Client: The target is the bacterial ATP-dependent Clp protease adapter protein ClpS: MAVQGELRENTKERIKEPKRFKVIMHNDDFTPMDFVVKVLKETFHKEEQEAVRLMYAVHQKGMAVVGVYSYDIASTKVKKVTAKARSLGYPFRLEIQE

The starting nanobody is: QVQLQESGGGLVQAGGSLRLSCTTSGFTGRFTVDSWFRQAPGEEREFVGAIIGPGGITDYADSVKGRFTISRDNAKNTFYLQMNSLKTEDTAVYYCARRITLIRPRIGNVWGQGTQVTVSS

Consultant: Every structure and every change in binding here is a computed prediction, with no measurement behind it.

Client: Numbering each chain sequentially, the first step is F to Y at position 31, in the binder's CDR1. What happens?

Consultant: The predicted effect is positive, and this variant becomes the reference, the design to beat. Both rings rest against target M33, D34, V37, E48 and V52, with a backbone hydrogen bond to D34. Tyrosine's hydroxyl adds a hydrogen bond to E48, which probably helps. Binder R30 also no longer sits near the like charge of target K41.

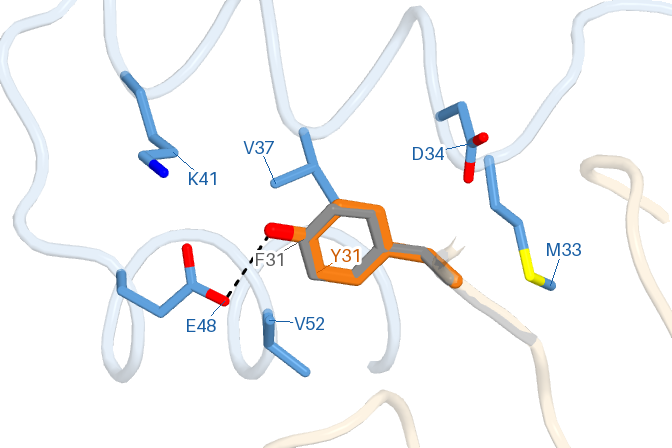
F to Y at position 31, with the old side chain gray, the new one orange, and target M33, D34, V37, K41, E48 and V52 blue. Only one of the repeated predictions is pictured each time, with dashes for its possible hydrogen bonds; some don't hold up in repeat predictions, and the text doesn't count them.

Client: What about T to L at position 101, in CDR3?

Consultant: It is predicted to bind worse, so threonine stays. Threonine fits against the target's loop residues F30 and T31. The leucine variant cannot be placed reliably, so crowding by the larger side chain is only a guess.

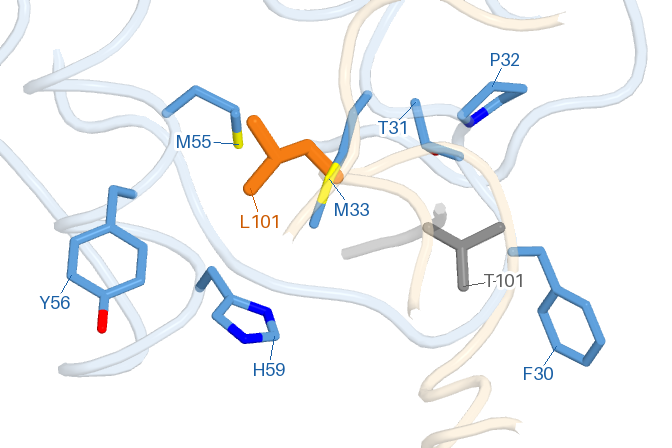
T to L at position 101, overlaid on the earlier pose, near target F30, T31, P32 and M33.

Client: And Y to G at position 31?

Consultant: That brings a large predicted loss. No dependable binding pose emerges, but glycine has neither the ring that covers target M33, V37 and V52 nor the hydroxyl that reaches E48. This suggests the tyrosine is an anchor.

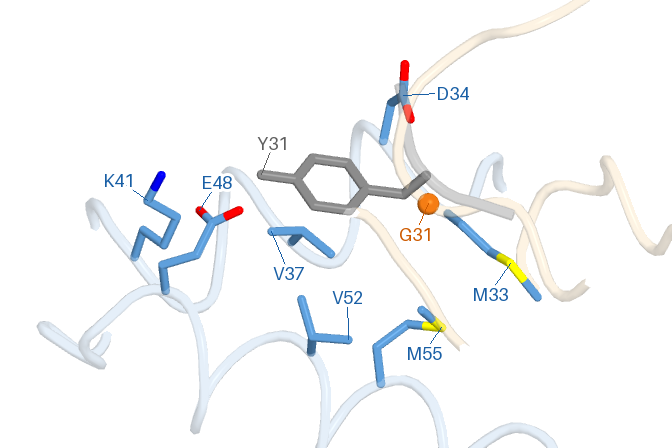
Y to G at position 31, overlaid on the earlier pose, with target M33, D34, V37, E48 and V52.

Client: How does P to H at position 105, in CDR3, fare?

Consultant: It is predicted to be neutral, and the reference keeps proline. Proline touches target Q60, whereas histidine finds no consistent partner. That contact appears to contribute little.

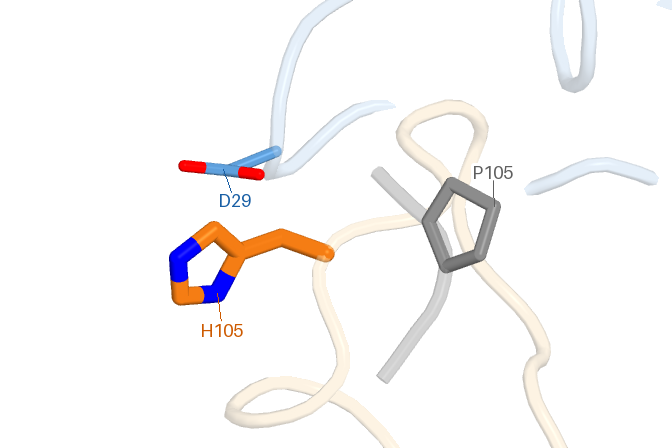
P to H at position 105, with the old binder overlaid on the new pose, near target D29.

Client: What does I to W at position 100, also in CDR3, do?

Consultant: This mutation is predicted to boost binding greatly, and it joins Y31 in the reference. The contacts do not explain why. Either residue makes a backbone-to-backbone hydrogen bond with target M33, and the only difference elsewhere is that binder R30 loses its salt bridge to target E48.

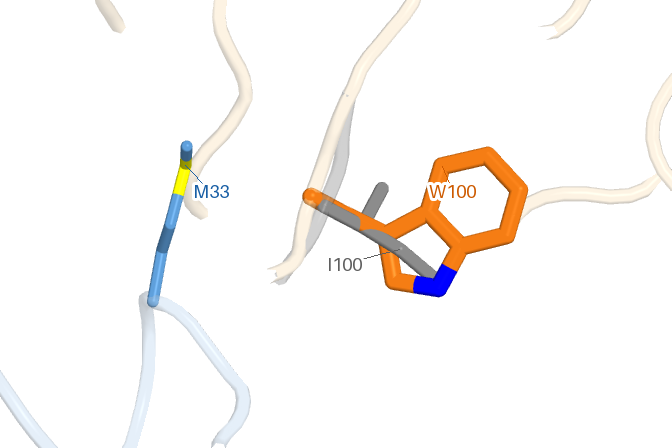
I to W at position 100, beside target M33.

Client: In CDR2, what follows from D to L at position 59?

Consultant: The predicted effect is strongly negative. The binder's aspartate lies against Y56, on a target helix, and hydrogen bonds to it. Leucine's side chain cannot form that bond, which may be the cause, though the variant has no trustworthy pose to inspect.

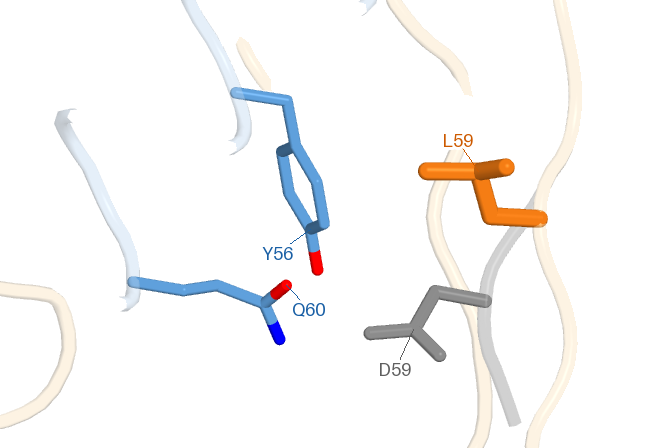
D to L at position 59, with target Y56 and Q60.

Client: Back in CDR3, how about L to Q at position 102?

Consultant: That is predicted to diminish binding. Leucine nestles among target N27, V36, V58 and F92, its backbone bonded to that of T31. Glutamine keeps the backbone bond and V36, and hydrogen bonds to N27 and the M55 backbone, but loses V58 and F92. Binder T101 also loses its contact with target T31 and a hydrogen bond to the D29 backbone. New polar bonds seem a poor trade for hydrophobic packing here.

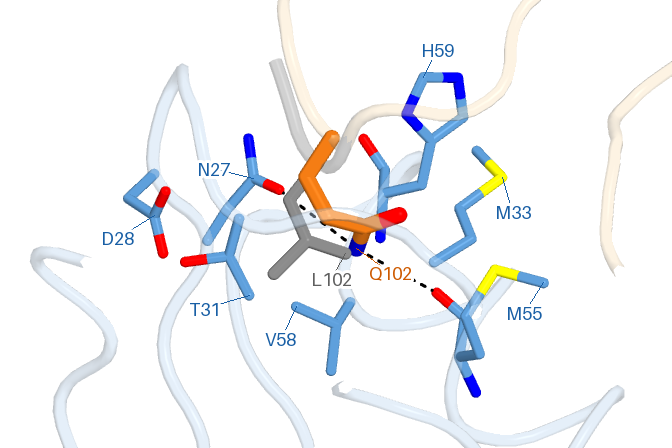
L to Q at position 102, among target N27, T31, M55 and V58.

Client: And L to S at position 102?

Consultant: Serine also gives a predicted loss. The backbone bond to target T31 survives, but all of leucine's packing goes, and binder P105 leaves target Q60. A new hydrogen bond from binder R99 to target H59 apparently cannot make up for an underfilled pocket.

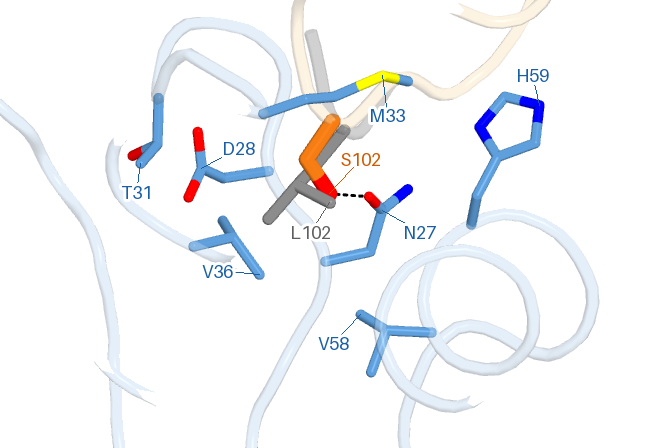
L to S at position 102, among target N27, T31, V36, V58 and H59.

Client: What happens with D to F at position 59?

Consultant: It is predicted to bind far worse. Phenylalanine still leans on target Y56 but cannot hydrogen bond to it, although binder R99 gains a bond to target H59. Together with the leucine result, this suggests that a hydrophobic contact is no substitute for a polar partner to Y56.

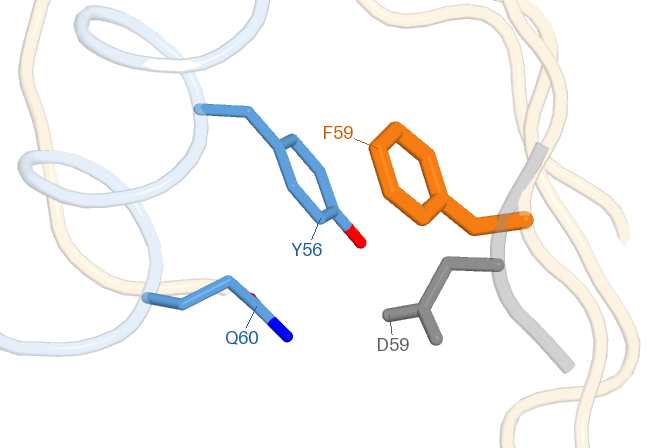
D to F at position 59, with target Y56 and Q60.

Client: The next step is W to G at position 100. How does it compare?

Consultant: It is predicted to be deleterious, so tryptophan stays. Glycine preserves the backbone bond to target M33, and binder R30 regains its salt bridge with target E48, so again the contacts offer no explanation. A bulky residue might help hold CDR3 in shape where glycine leaves it flexible, but that is conjecture.

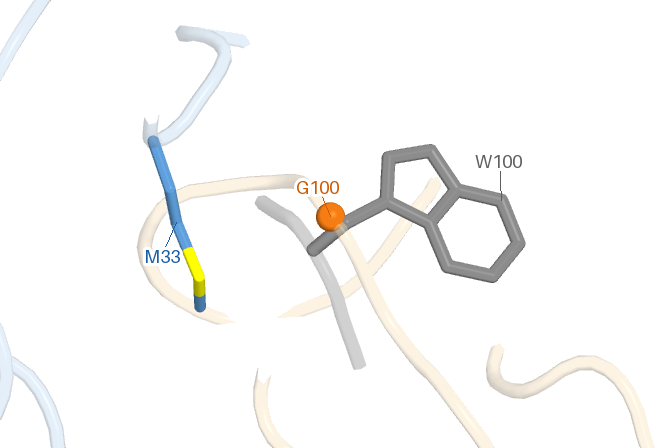
W to G at position 100, beside target M33.

Client: What about G to D at position 29, in CDR1?

Consultant: The predicted effect is negative. Glycine only grazes target D34, while the new aspartate presses against it. That puts two negative charges close together, and their repulsion probably outweighs the added contact.

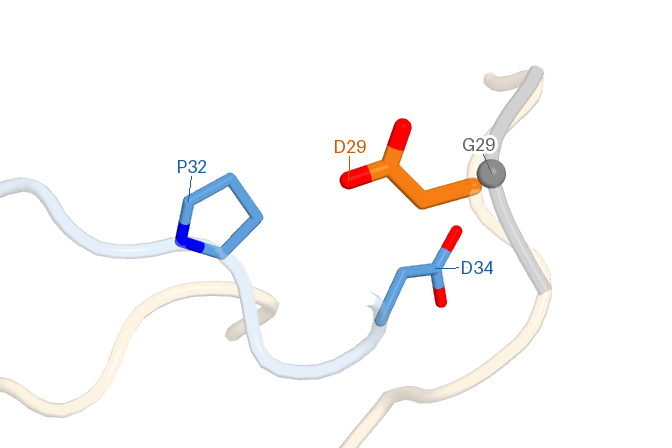
G to D at position 29, near target P32 and D34.

Client: And I to L at position 103, in CDR3?

Consultant: Predicted binding is essentially unchanged, and isoleucine is retained. Both isomers touch target D29 and use their backbone to hydrogen bond with target H59 and the D28 backbone. With so much done by the main chain, the side chain's branching may matter little.

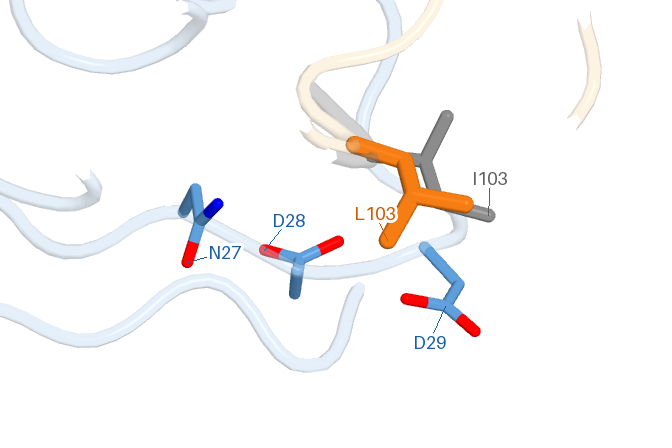
I to L at position 103, alongside target N27, D28 and D29.

Client: How does L to A at position 102 turn out?

Consultant: The variant is predicted to bind worse. Alanine holds the backbone bond to target T31 but no longer reaches N27, V36, V58 or F92. Binder R99 picks up target M33, while binder T101 and P105 lose their respective links to target D29 and Q60. Being nonpolar seems insufficient without leucine's length.

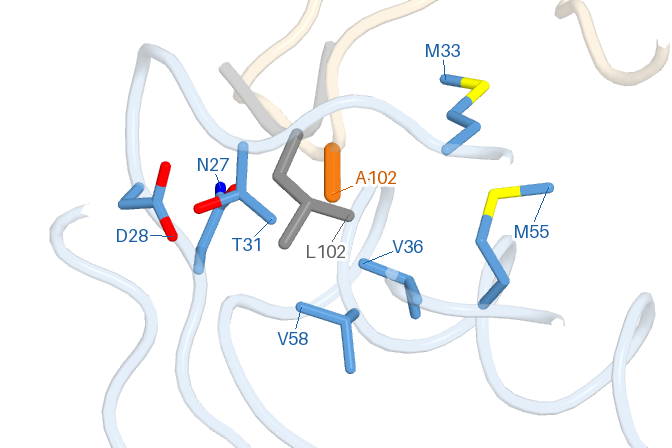
L to A at position 102, among target N27, T31, V36 and V58.

Client: What is the effect of T to I at position 101?

Consultant: There is a large predicted loss. In the current reference, threonine sits against target F30 and T31 and hydrogen bonds to the D29 backbone. Isoleucine is similarly branched, but bigger and without a hydroxyl, and its pose is uncertain. Since leucine also loses here, the site probably suits a small polar residue.

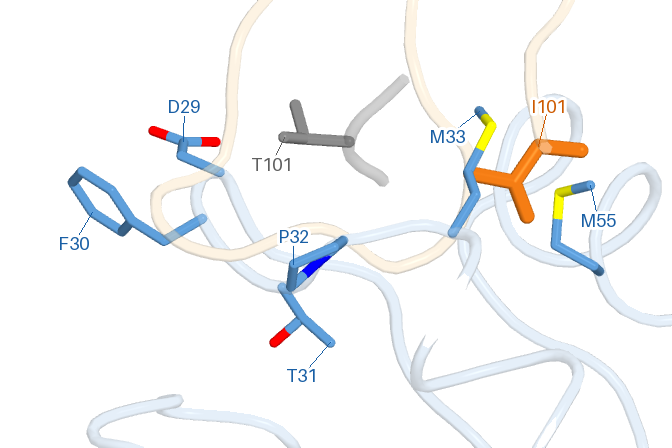
T to I at position 101, overlaid on the earlier pose, near target D29, F30 and T31.

Client: And Y to W at position 31?

Consultant: Tryptophan is predicted to diminish binding sharply. It keeps target M33, D34, V37 and V52 and adds M55, but gives up both the packing and the hydrogen bond with E48. Phenylalanine also lacks that bond, so the larger ring may have a problem of fit as well.

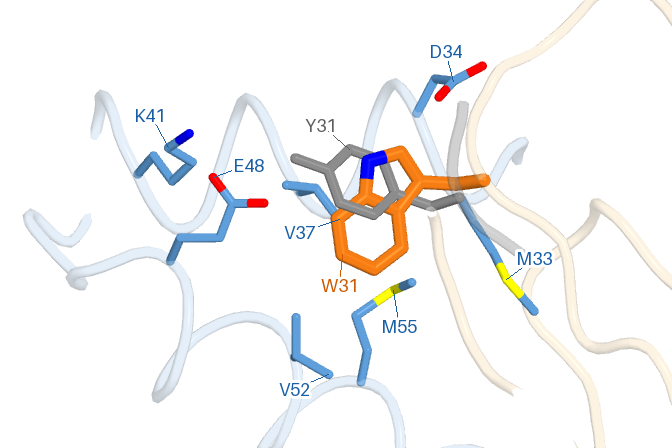
Y to W at position 31, with target M33, D34, V37, E48, V52 and M55.

Client: What about Y to N at position 31?

Consultant: That mutation is predicted to be highly deleterious. Asparagine stays against target M33, D34 and V37 and adds a hydrogen bond to D34, while binder R30 recovers its salt bridge to target E48. But the shorter side chain itself misses E48 and V52, so polarity seems unable to replace tyrosine's reach and aromatic surface.

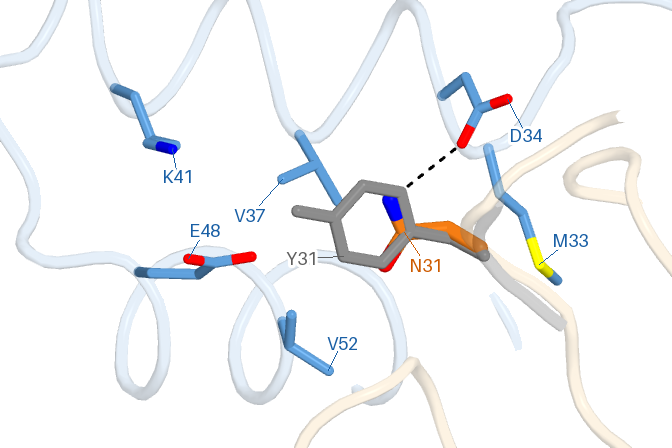
Y to N at position 31, with target M33, D34, V37, E48 and V52.

Client: How does R to I at position 99, in CDR3, do?

Consultant: It yields a predicted gain and is carried into the reference. Both side chains lie against target H59, and binder I57 now also touches target R53. Isoleucine may supply the same packing without the cost of confining a long, charged side chain, though the contacts give only weak clues.

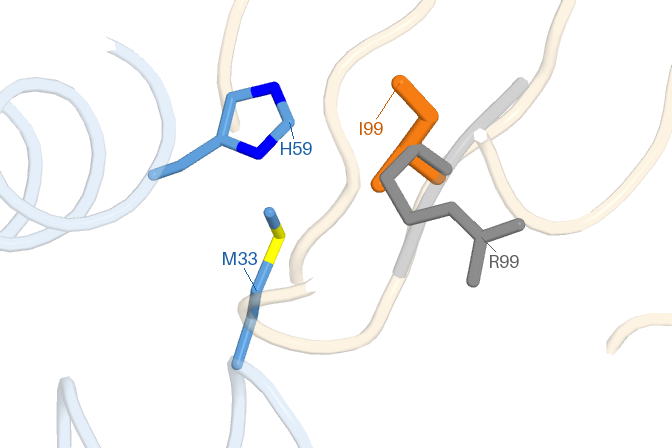
R to I at position 99, near target M33 and H59.

Client: And T to F at position 32, in CDR1?

Consultant: The predicted effect is neutral, so threonine remains. Either residue merely brushes target M33. Elsewhere, binder R30 forms a salt bridge with target E48, binder F47 and A50 meet target Q60 and Y56 respectively, and binder I57 loses target V52. These shifts bring no clear net benefit.

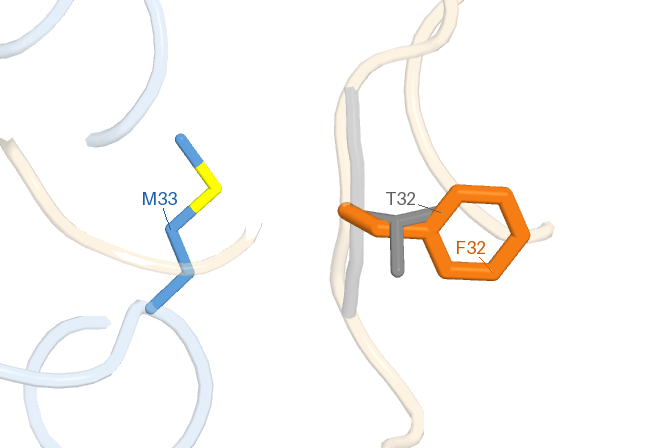
T to F at position 32, beside target M33.

Client: Which design ranks highest overall?

Consultant: The one combining F to Y at position 31, I to W at position 100 and R to I at position 99. It is predicted to bind far better than the start, with a confidently modelled interface. Its sequence is: QVQLQESGGGLVQAGGSLRLSCTTSGFTGRYTVDSWFRQAPGEEREFVGAIIGPGGITDYADSVKGRFTISRDNAKNTFYLQMNSLKTEDTAVYYCARIWTLIRPRIGNVWGQGTQVTVSS

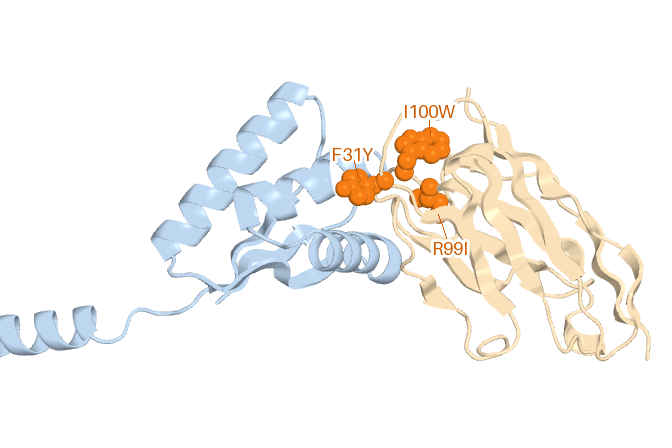
The whole final complex, with the target pale blue, the binder pale orange and the side chains that differ from the start as orange spheres.

Client: So what does this target want from a binder?

Consultant: Against the target's helices, the predictions favor tyrosine at binder position 31, covering M33, V37 and V52 while bonding to E48, and aspartate at binder position 59, bonding to Y56. Binder V33, I52 and I57 add hydrophobic packing nearby, though no step varies them.

In CDR3, they favor a backbone that pairs with target D28, T31 and M33. It carries isoleucine at 99, tryptophan at 100, a small polar threonine at 101, and leucine at 102 to fill the pocket lined by target V36, V58 and F92. Binder positions 32, 103 and 105 each tolerate the one alternative tried.

The predictions argue against shrinking or enlarging the binder's Y31, putting hydrophobic residues at 59 or larger ones at 101, making 102 short or polar, using glycine at 100, or placing a negative charge at 29 beside target D34.